# Variants of a minibinder against the DNA-binding protein Fis

The target was the DNA-binding protein Fis from Shewanella baltica.

Target sequence: MFDQTTNTEVHQLTVGKIETANGTIKPQLLRDAVKRAVTNFFAQLDGQEAQEVYEMVLSEVEAPLLDIIMQHTRGNQTRAANMLGINRGTLRKKLKKYGMN

Starting binder sequence: SYERDYREGLERIAAIDPDSREEFESLMDSITEAYKEGNREERRGYAALYLLLAEKYRKAGDRYEYYANQALQRADYILARLQ

Co-folded model of the target and the binder:
């Protein structure tokens, strides 16, 4: 039997809580927030060609992630890279990309 | 000096070609390098430059949202450290 009680616990990133149409409060998932944000972006383009969409969305996640991980590791890039699951060279490049170097 | 660097930043923001990625990256890096040498009040001024740059891109059109968001991210990073 697969566990119904862990539905929202440990394995889903959330961005706070949202009140549904019937008044229920539930966690707002990061994946749903991304979908809404991208949908809204395209709705507001009004005939303009989209550009940099991949980097726009990617950077919204990468920058705050790196900020928190570097804070958690007190600037230790080796520990941060290990925690992120990327090599140190890749981490260094991403930190420079966001002015965190 | 801070005053000269800040004024030059304002001039570069006003003159930037929003379609030039090279100008964007150069300006972003220049402000970051200047910020690192600044005291608390000067760092607040550089964050304000990034906020102005973000607004410049938002006014240029929704298709520049990536550039606006990058400038905003840099400003937020500085301001969070002025606690």
């Amino acid at each position: 039997m697969f566990d119904q009680t862990t539905n929202t616990e440990v394995h889903q990133l959330t961005v706070g809580k949202i009140e549904t149409a019937n008044g229920t409060i539930k966690p707002q998932l990061l994946r749903d927030a991304v979908k809404r944000a991208v949908t809204n972006f395209f709705a507001q383009l009004d005939g303009q060609e989209a550009q940099e969409v991949y980097e726009m969305v990617l950077s919204e996640v990468e920058a705050p992630l790196l900020d928190i991980i570097m804070q958690h590791t007190r600037g230790n890039q080796t520990r941060a890279a290990n925690m992120l699951g990327i090599n140190r060279g890749t981490l260094r490049k991403k930190l420079k990309k966001y002015g965190m170097n | 000096s801070y005053e000269r660097d800040y004024r030059e930043g304002l001039e570069r923001i006003a003159a930037i070609d929003p379609d030039s990625r090279e100008e964007f990256e150069s300006l972003m890096d220049s402000i970051t390098e200047a910020y690192k040498e600044g005291n608390r009040e000067e760092r607040r001024g550089y964050a304000a430059l990034y906020l102005l740059l973000a607004e410049k891109y938002r006014k240029a059109g929704d298709r520049y949202e990536y550039y606006a968001n990058q400038a905003l991210q840099r400003a937020d990073y500085i301001l969070a450290r002025l606690q």

Every structure and binding effect described here was predicted by computation, not measured.

## Binder helix 4 and the preceding loop

The first candidate carried Arg81Gln, replacing a helix 4 arginine that formed a salt bridge with target Asp67. Predicted affinity stayed about the same, and the starting design remained the current lead. The glutamine made no stable contact, suggesting that the bridge contributed little.

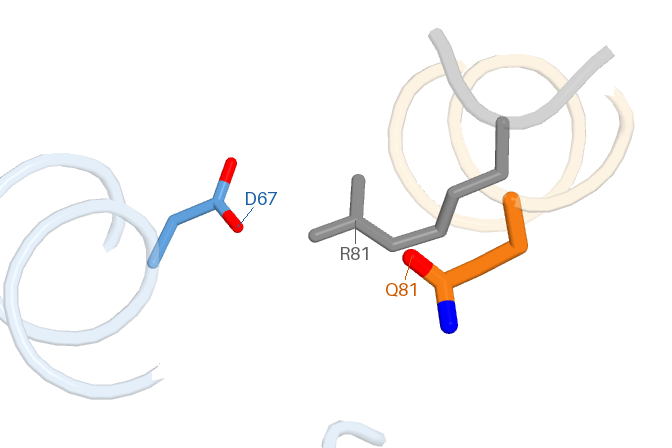
Arg81Gln beside target Asp67, with the old side chain in gray, the new one in orange and the target in blue. The close-ups each come from a single predicted structure, whose polar contacts are dashed; only those that persist from model to model count as bonds in the text.

Asp62Pro/Gln70Arg changed a loop aspartate that grazed target Phe41, Gln44 and Leu45, and a helix 4 glutamine hydrogen-bonded to target Ser59. Once both mutations were made, the modelled interaction was strengthened, and this candidate became the current lead. Pro62 rested against target Gln44 and Leu45, while Arg70 only brushed target Lys97. Proline may have stiffened the loop and suited this partly nonpolar patch, although neither mutation was tested alone.

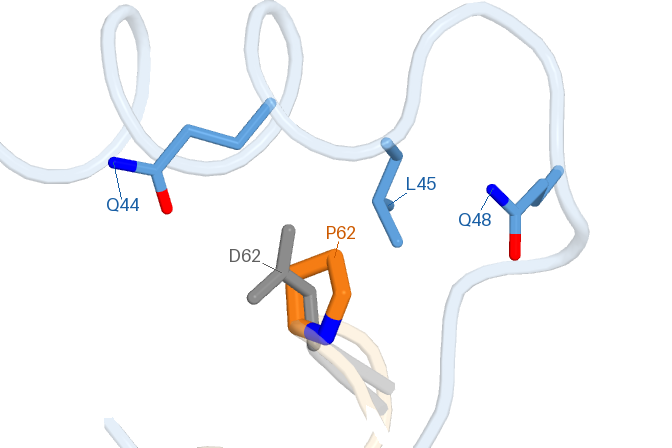
Asp62Pro with target Gln44, Leu45 and Gln48.

Tyr66Lys replaced a helix 4 ring lying across target Glu52, Glu55 and Met56. The model indicated a greatly weakened interface, and the mutation was discarded. No reliable bound arrangement emerged, but a charged side chain may have been a poor cover for the methionine, despite the acids nearby.

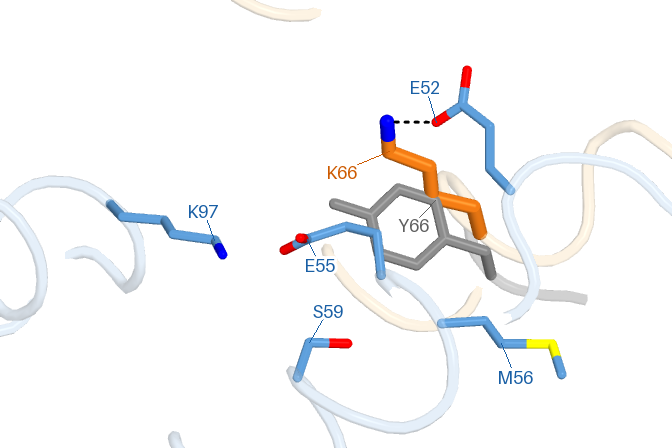
Tyr66Lys with target Glu52, Glu55 and Met56.

Pro62Leu/Arg74Gln altered the proline against target Gln44 and Leu45, and a helix 4 arginine that hydrogen-bonded to the target backbone at Lys97 and Tyr98 while lying against Tyr98 and Gly99. With these mutations, predicted binding held roughly level, and the lead was kept. Leu62 additionally reached target Phe41, and Gln74 bonded to the backbone of target Gly99. Either both changes were tolerated or their effects cancelled.

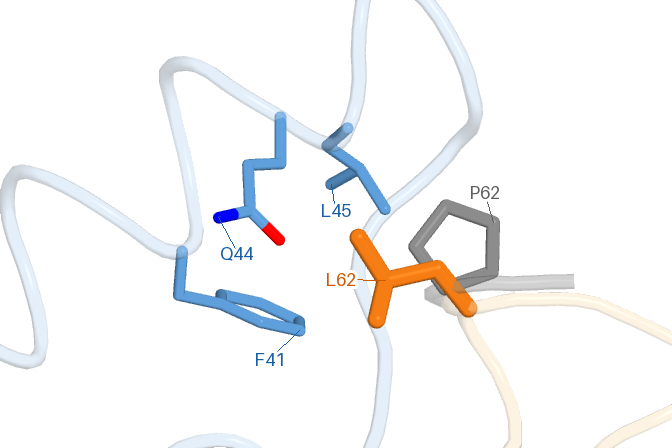
Pro62Leu with target Phe41, Gln44 and Leu45.

## Helix 4 and the target's C-terminal segment

Gln73Phe/Arg74Met replaced the same arginine and its neighbour, which touched target Ala63 and Tyr98 and bonded to the latter's backbone. The predicted outcome was a probable loss of affinity, and the pair was not retained. Phe73 met target Ala63, Pro64 and Met100, whereas Met74 met only target Gly99. Neither side chain could replace the lost hydrogen bonds, which may have outweighed the new packing.

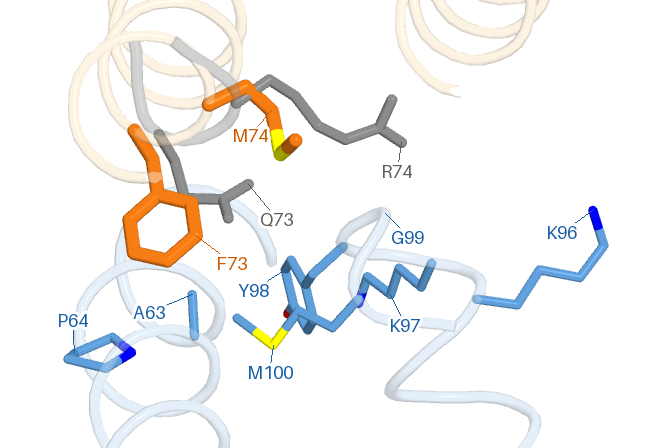
Gln73Phe/Arg74Met with target Ala63, Pro64 and Lys96 to Met100.

Arg70Asn/Arg74Tyr exchanged two arginines, one just reaching target Lys97 and the other engaging target Lys97 to Gly99. The computed effect on binding was negative, so the lead stood. Asn70 found no lasting partner, while Tyr74 kept the packing and bonded to the target backbone at Lys97 and Gly99. These contacts did not readily explain the decline.

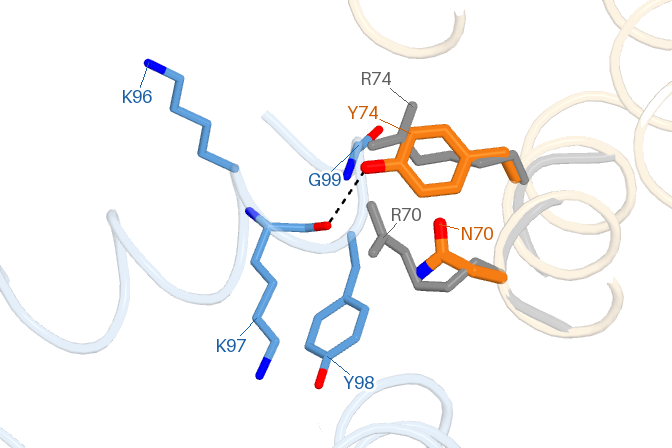
Arg70Asn/Arg74Tyr with target Lys96, Lys97, Tyr98 and Gly99.

Arg74Gln alone removed the arginine bonded to the backbone of target Lys97 and Tyr98. Predicted affinity was essentially unchanged, and arginine was retained. Gln74 only skimmed target Tyr98 and Gly99, but binder Arg70 took up a bond to the backbone of target Lys97, possibly compensating.

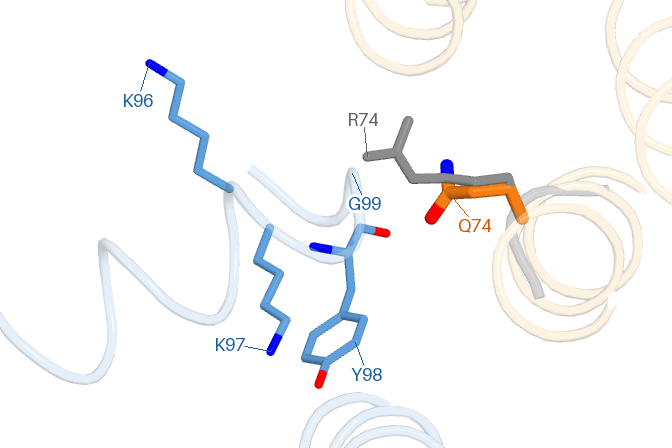
Arg74Gln with target Lys96 to Gly99.

Tyr66Phe/Arg81Gln removed the hydroxyl from the ring on target Glu52, Glu55 and Met56, together with an arginine that had no stable contact in this lead. With both in place, the predicted interaction was undermined, and neither was kept. Phe66 covered the same residues, and Gln81 stayed free. The earlier neutrality of Arg81Gln pointed tentatively to phenylalanine, although its contacts offered no reason.

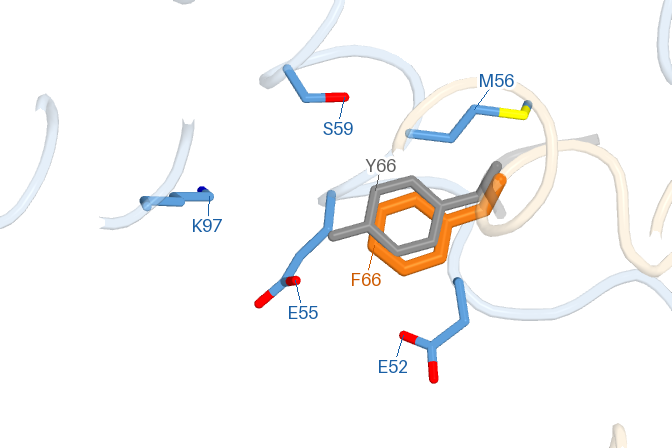
Tyr66Phe with target Glu52, Glu55 and Met56.

## Helix 2, an outlying loop and the ends of helix 4

Thr32His changed a helix 2 residue that made no persistent contact with the target. The model indicated a much stronger interface, and the candidate became the current lead. His32 lay against target Gly99 and hydrogen-bonded to target Asn101, while binder Lys36 lost a bond to that asparagine. The larger, polar ring apparently spanned a gap that threonine could not, providing packing and a hydrogen bond together.

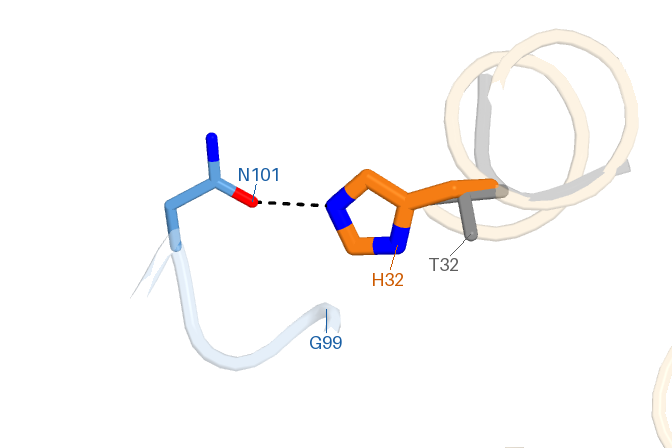
Thr32His with target Gly99 and Asn101.

Pro18Leu altered a binder loop residue lying away from the target. When it was introduced, expected binding stayed about level, and the lead was unchanged. Leucine likewise made no contact, consistent with a position outside the interface.

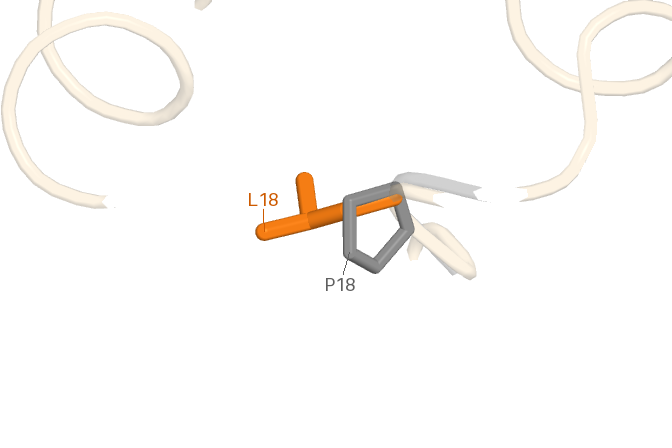
Pro18Leu, with no target residue near enough to be shown.

Glu65Ala/Ala68Lys replaced a helix 4 glutamate against target Phe41 and Met56, and an alanine with no regular target partner. The predicted outcome was a slight gain of affinity, and both mutations entered the current lead. Ala65 still touched target Phe41, while Lys68 remained unengaged. Removing a charge from a hydrophobic patch was a plausible cause, but the two effects were not separated.

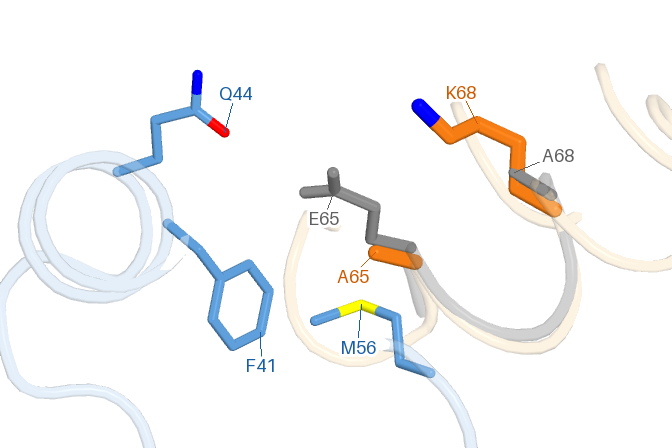
Glu65Ala/Ala68Lys with target Phe41, Gln44 and Met56.

Arg81His replaced an arginine that, in this lead, again formed a salt bridge with target Asp67. The computed effect on binding was neutral, and the arginine stayed. His81 only grazed target Asp67 and Gln71, further suggesting that the bridge was dispensable.

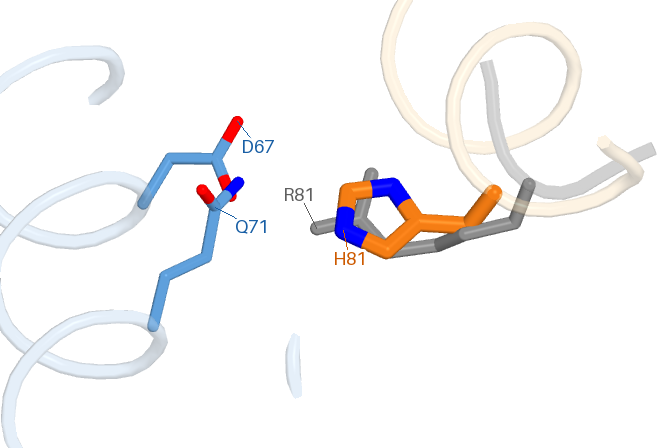
Arg81His with target Asp67 and Gln71.

## The target surface from Gln48 to Glu60

Arg63Gln/Arg74Met changed two arginines. The first, in the loop, bonded to the backbone of target Glu49 and, through its own backbone, to target Gln51; the second engaged target Lys97 to Gly99. Predicted affinity fell sharply, and the candidate was dropped. Gln63 bonded to target Gln48 and touched target Gln51, Met74 kept only target Gly99, and binder His32 lost its bond to target Asn101. Disturbing two separate patches at once may have accounted for the size of the loss.

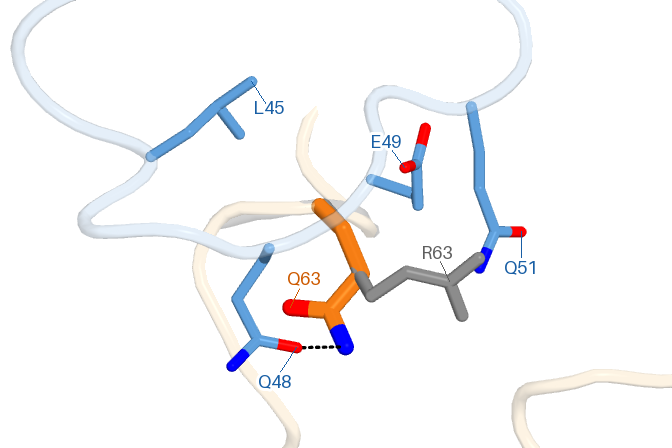
Arg63Gln with target Leu45, Gln48, Glu49 and Gln51.

Tyr66Val put a small branched side chain in place of the ring on target Glu52, Glu55 and Met56. After this mutation, the modelled interaction was about as strong as in the lead, which kept its tyrosine. Val66 touched the same residues, and binder Asn69 settled against target Glu60, although binder Arg21 lost its salt bridge to target Glu52. An aromatic ring thus seemed unnecessary, leaving the phenylalanine result unexplained.

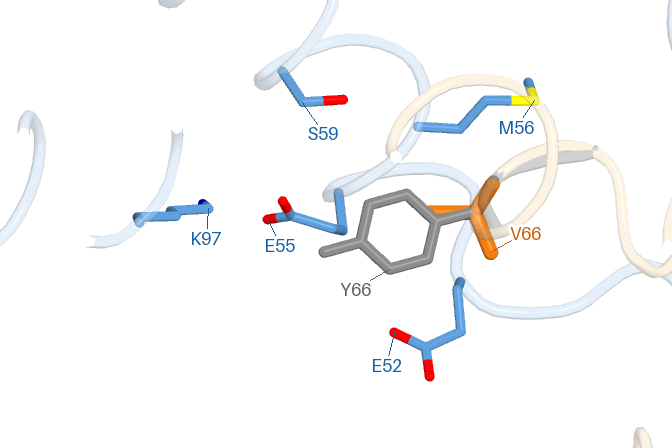
Tyr66Val with target Glu52, Glu55 and Met56.

Asn69Lys lengthened a helix 4 residue in marginal contact with target Met56 and Glu60. The model indicated a weaker interface, and asparagine was retained. Lys69 lay against both residues and formed a salt bridge with the glutamate, but binder Arg63 and Tyr77 lost their contacts with target Glu49 and Asp67, respectively. Accommodating the lysine may have shifted the binder unfavourably.

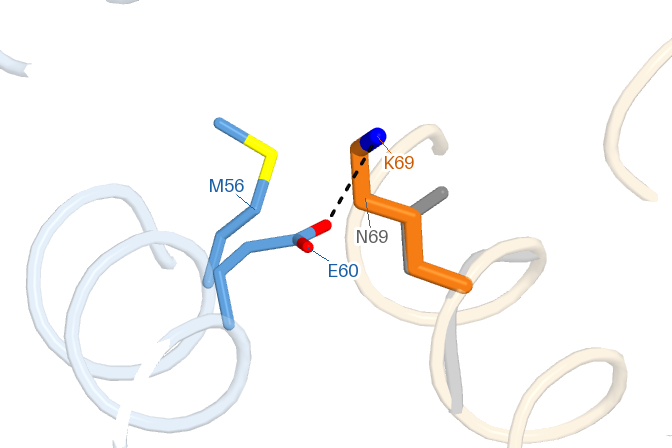
Asn69Lys with target Met56 and Glu60.

Tyr67Lys/Gln73Tyr replaced a helix 4 tyrosine that touched and hydrogen-bonded to target Glu52, and the glutamine at target Ala63 and Tyr98. With this pair, predicted binding went down, and the lead stood. Lys67 formed a salt bridge with target Glu52, while Tyr73 bonded to the backbone of target Ala63 and also reached target Pro64 and Met100. The loss of binder Arg21's salt bridge and binder Arg63's previous hydrogen bonds may have outweighed these gains.

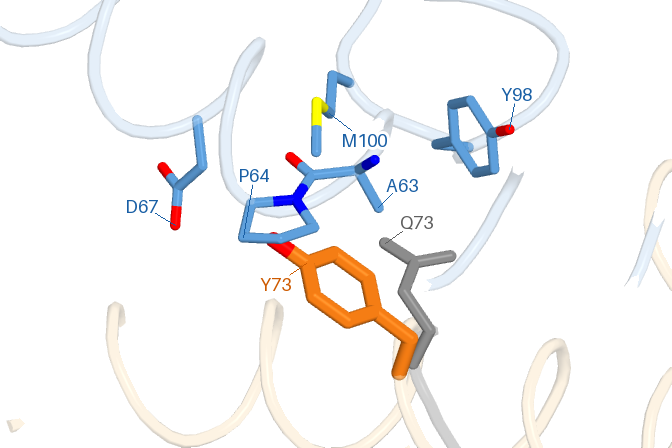
Gln73Tyr with target Ala63, Pro64, Tyr98 and Met100.

Arg63His/Tyr67Lys changed the arginine bonded to target Glu49 and Gln51, and the tyrosine on target Glu52. The predicted outcome was a loss of affinity, and the pair was set aside. His63 bonded to target Gln48 and touched target Gln51, while Lys67 again paired with target Glu52. A salt bridge may have been a poor substitute for tyrosine's packing and hydrogen bond, although Tyr67Lys was never tested alone.

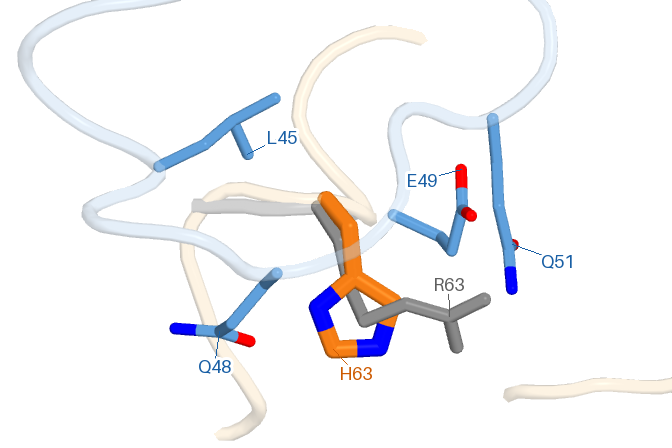
Arg63His with target Leu45, Gln48, Glu49 and Gln51.

## Binder helices 3 and 2

Tyr46Leu altered a helix 3 residue with no sustained target contact. Its computed effect on binding was neutral, and it was not carried forward. Leucine also left the target untouched, which probably explained the tolerance.

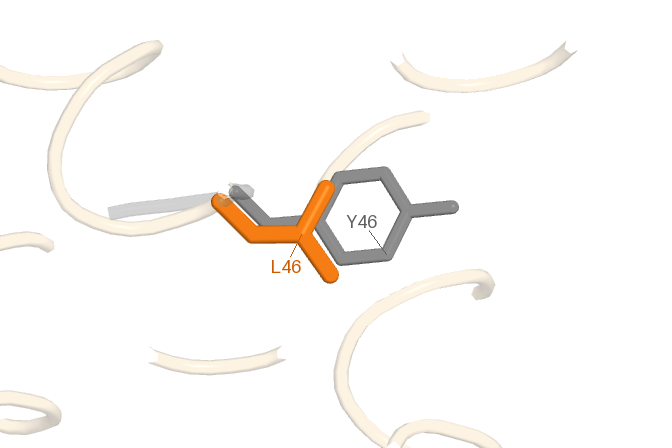
Tyr46Leu, with no target residue near enough to be shown.

His32Asn replaced the ring that rested on target Gly99 and bonded to target Asn101. Predicted affinity dropped, and histidine was kept. Asn32 scarcely reached either residue, although binder Lys36 regained its bond to target Asn101. Like threonine, asparagine appeared too small to fill this site.

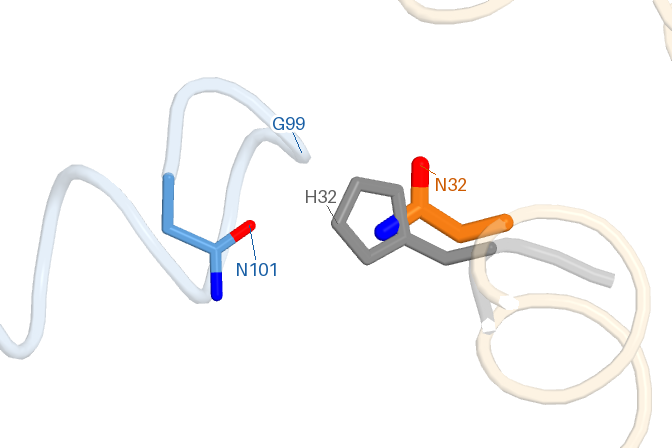
His32Asn with target Gly99 and Asn101.

## The interface as a whole

The best design overall combined Thr32His/Asp62Pro/Glu65Ala/Ala68Lys/Gln70Arg. It was predicted to bind far better than the starting design, through a confidently modelled interface.

Final binder sequence: SYERDYREGLERIAAIDPDSREEFESLMDSIHEAYKEGNREERRGYAALYLLLAEKYRKAGPRYAYYKNRALQRADYILARLQ

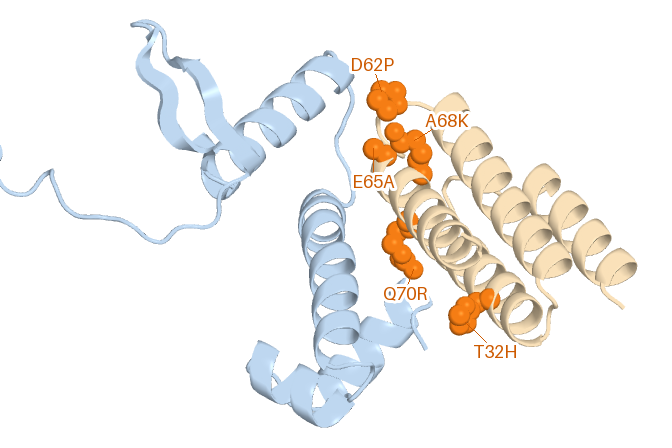
The final complex, with the target in pale blue, the binder in pale orange and side chains that differ from the start as orange spheres.

The predictions favoured a binder that held both the target's C-terminal loop and its surface from Phe41 to Met56. The clearest preference was for histidine at binder position 32, which reached target Gly99 and Asn101 where smaller polar residues fell short. Near target Phe41 and Leu45, paired mutations suggested nonpolar rather than acidic binder residues: proline or leucine at 62 and alanine at 65. Binder position 66, over target Met56, accepted tyrosine or valine, whereas lysine was strongly disfavoured and phenylalanine was doubtful.

The predictions also favoured keeping the hydrogen-bonding binder residues Arg63, Tyr67 and Gln73, again on evidence from paired mutations. Binder position 74 accepted arginine or glutamine, while candidates with methionine or tyrosine there tended to fare worse. Positions 18, 46 and 81 were indifferent to the mutations tried. Finally, the predictions argued against placing lysine at binder positions 66, 67 or 69 merely to match the target's glutamates, since even where a new salt bridge formed, other contacts were lost and computed binding declined.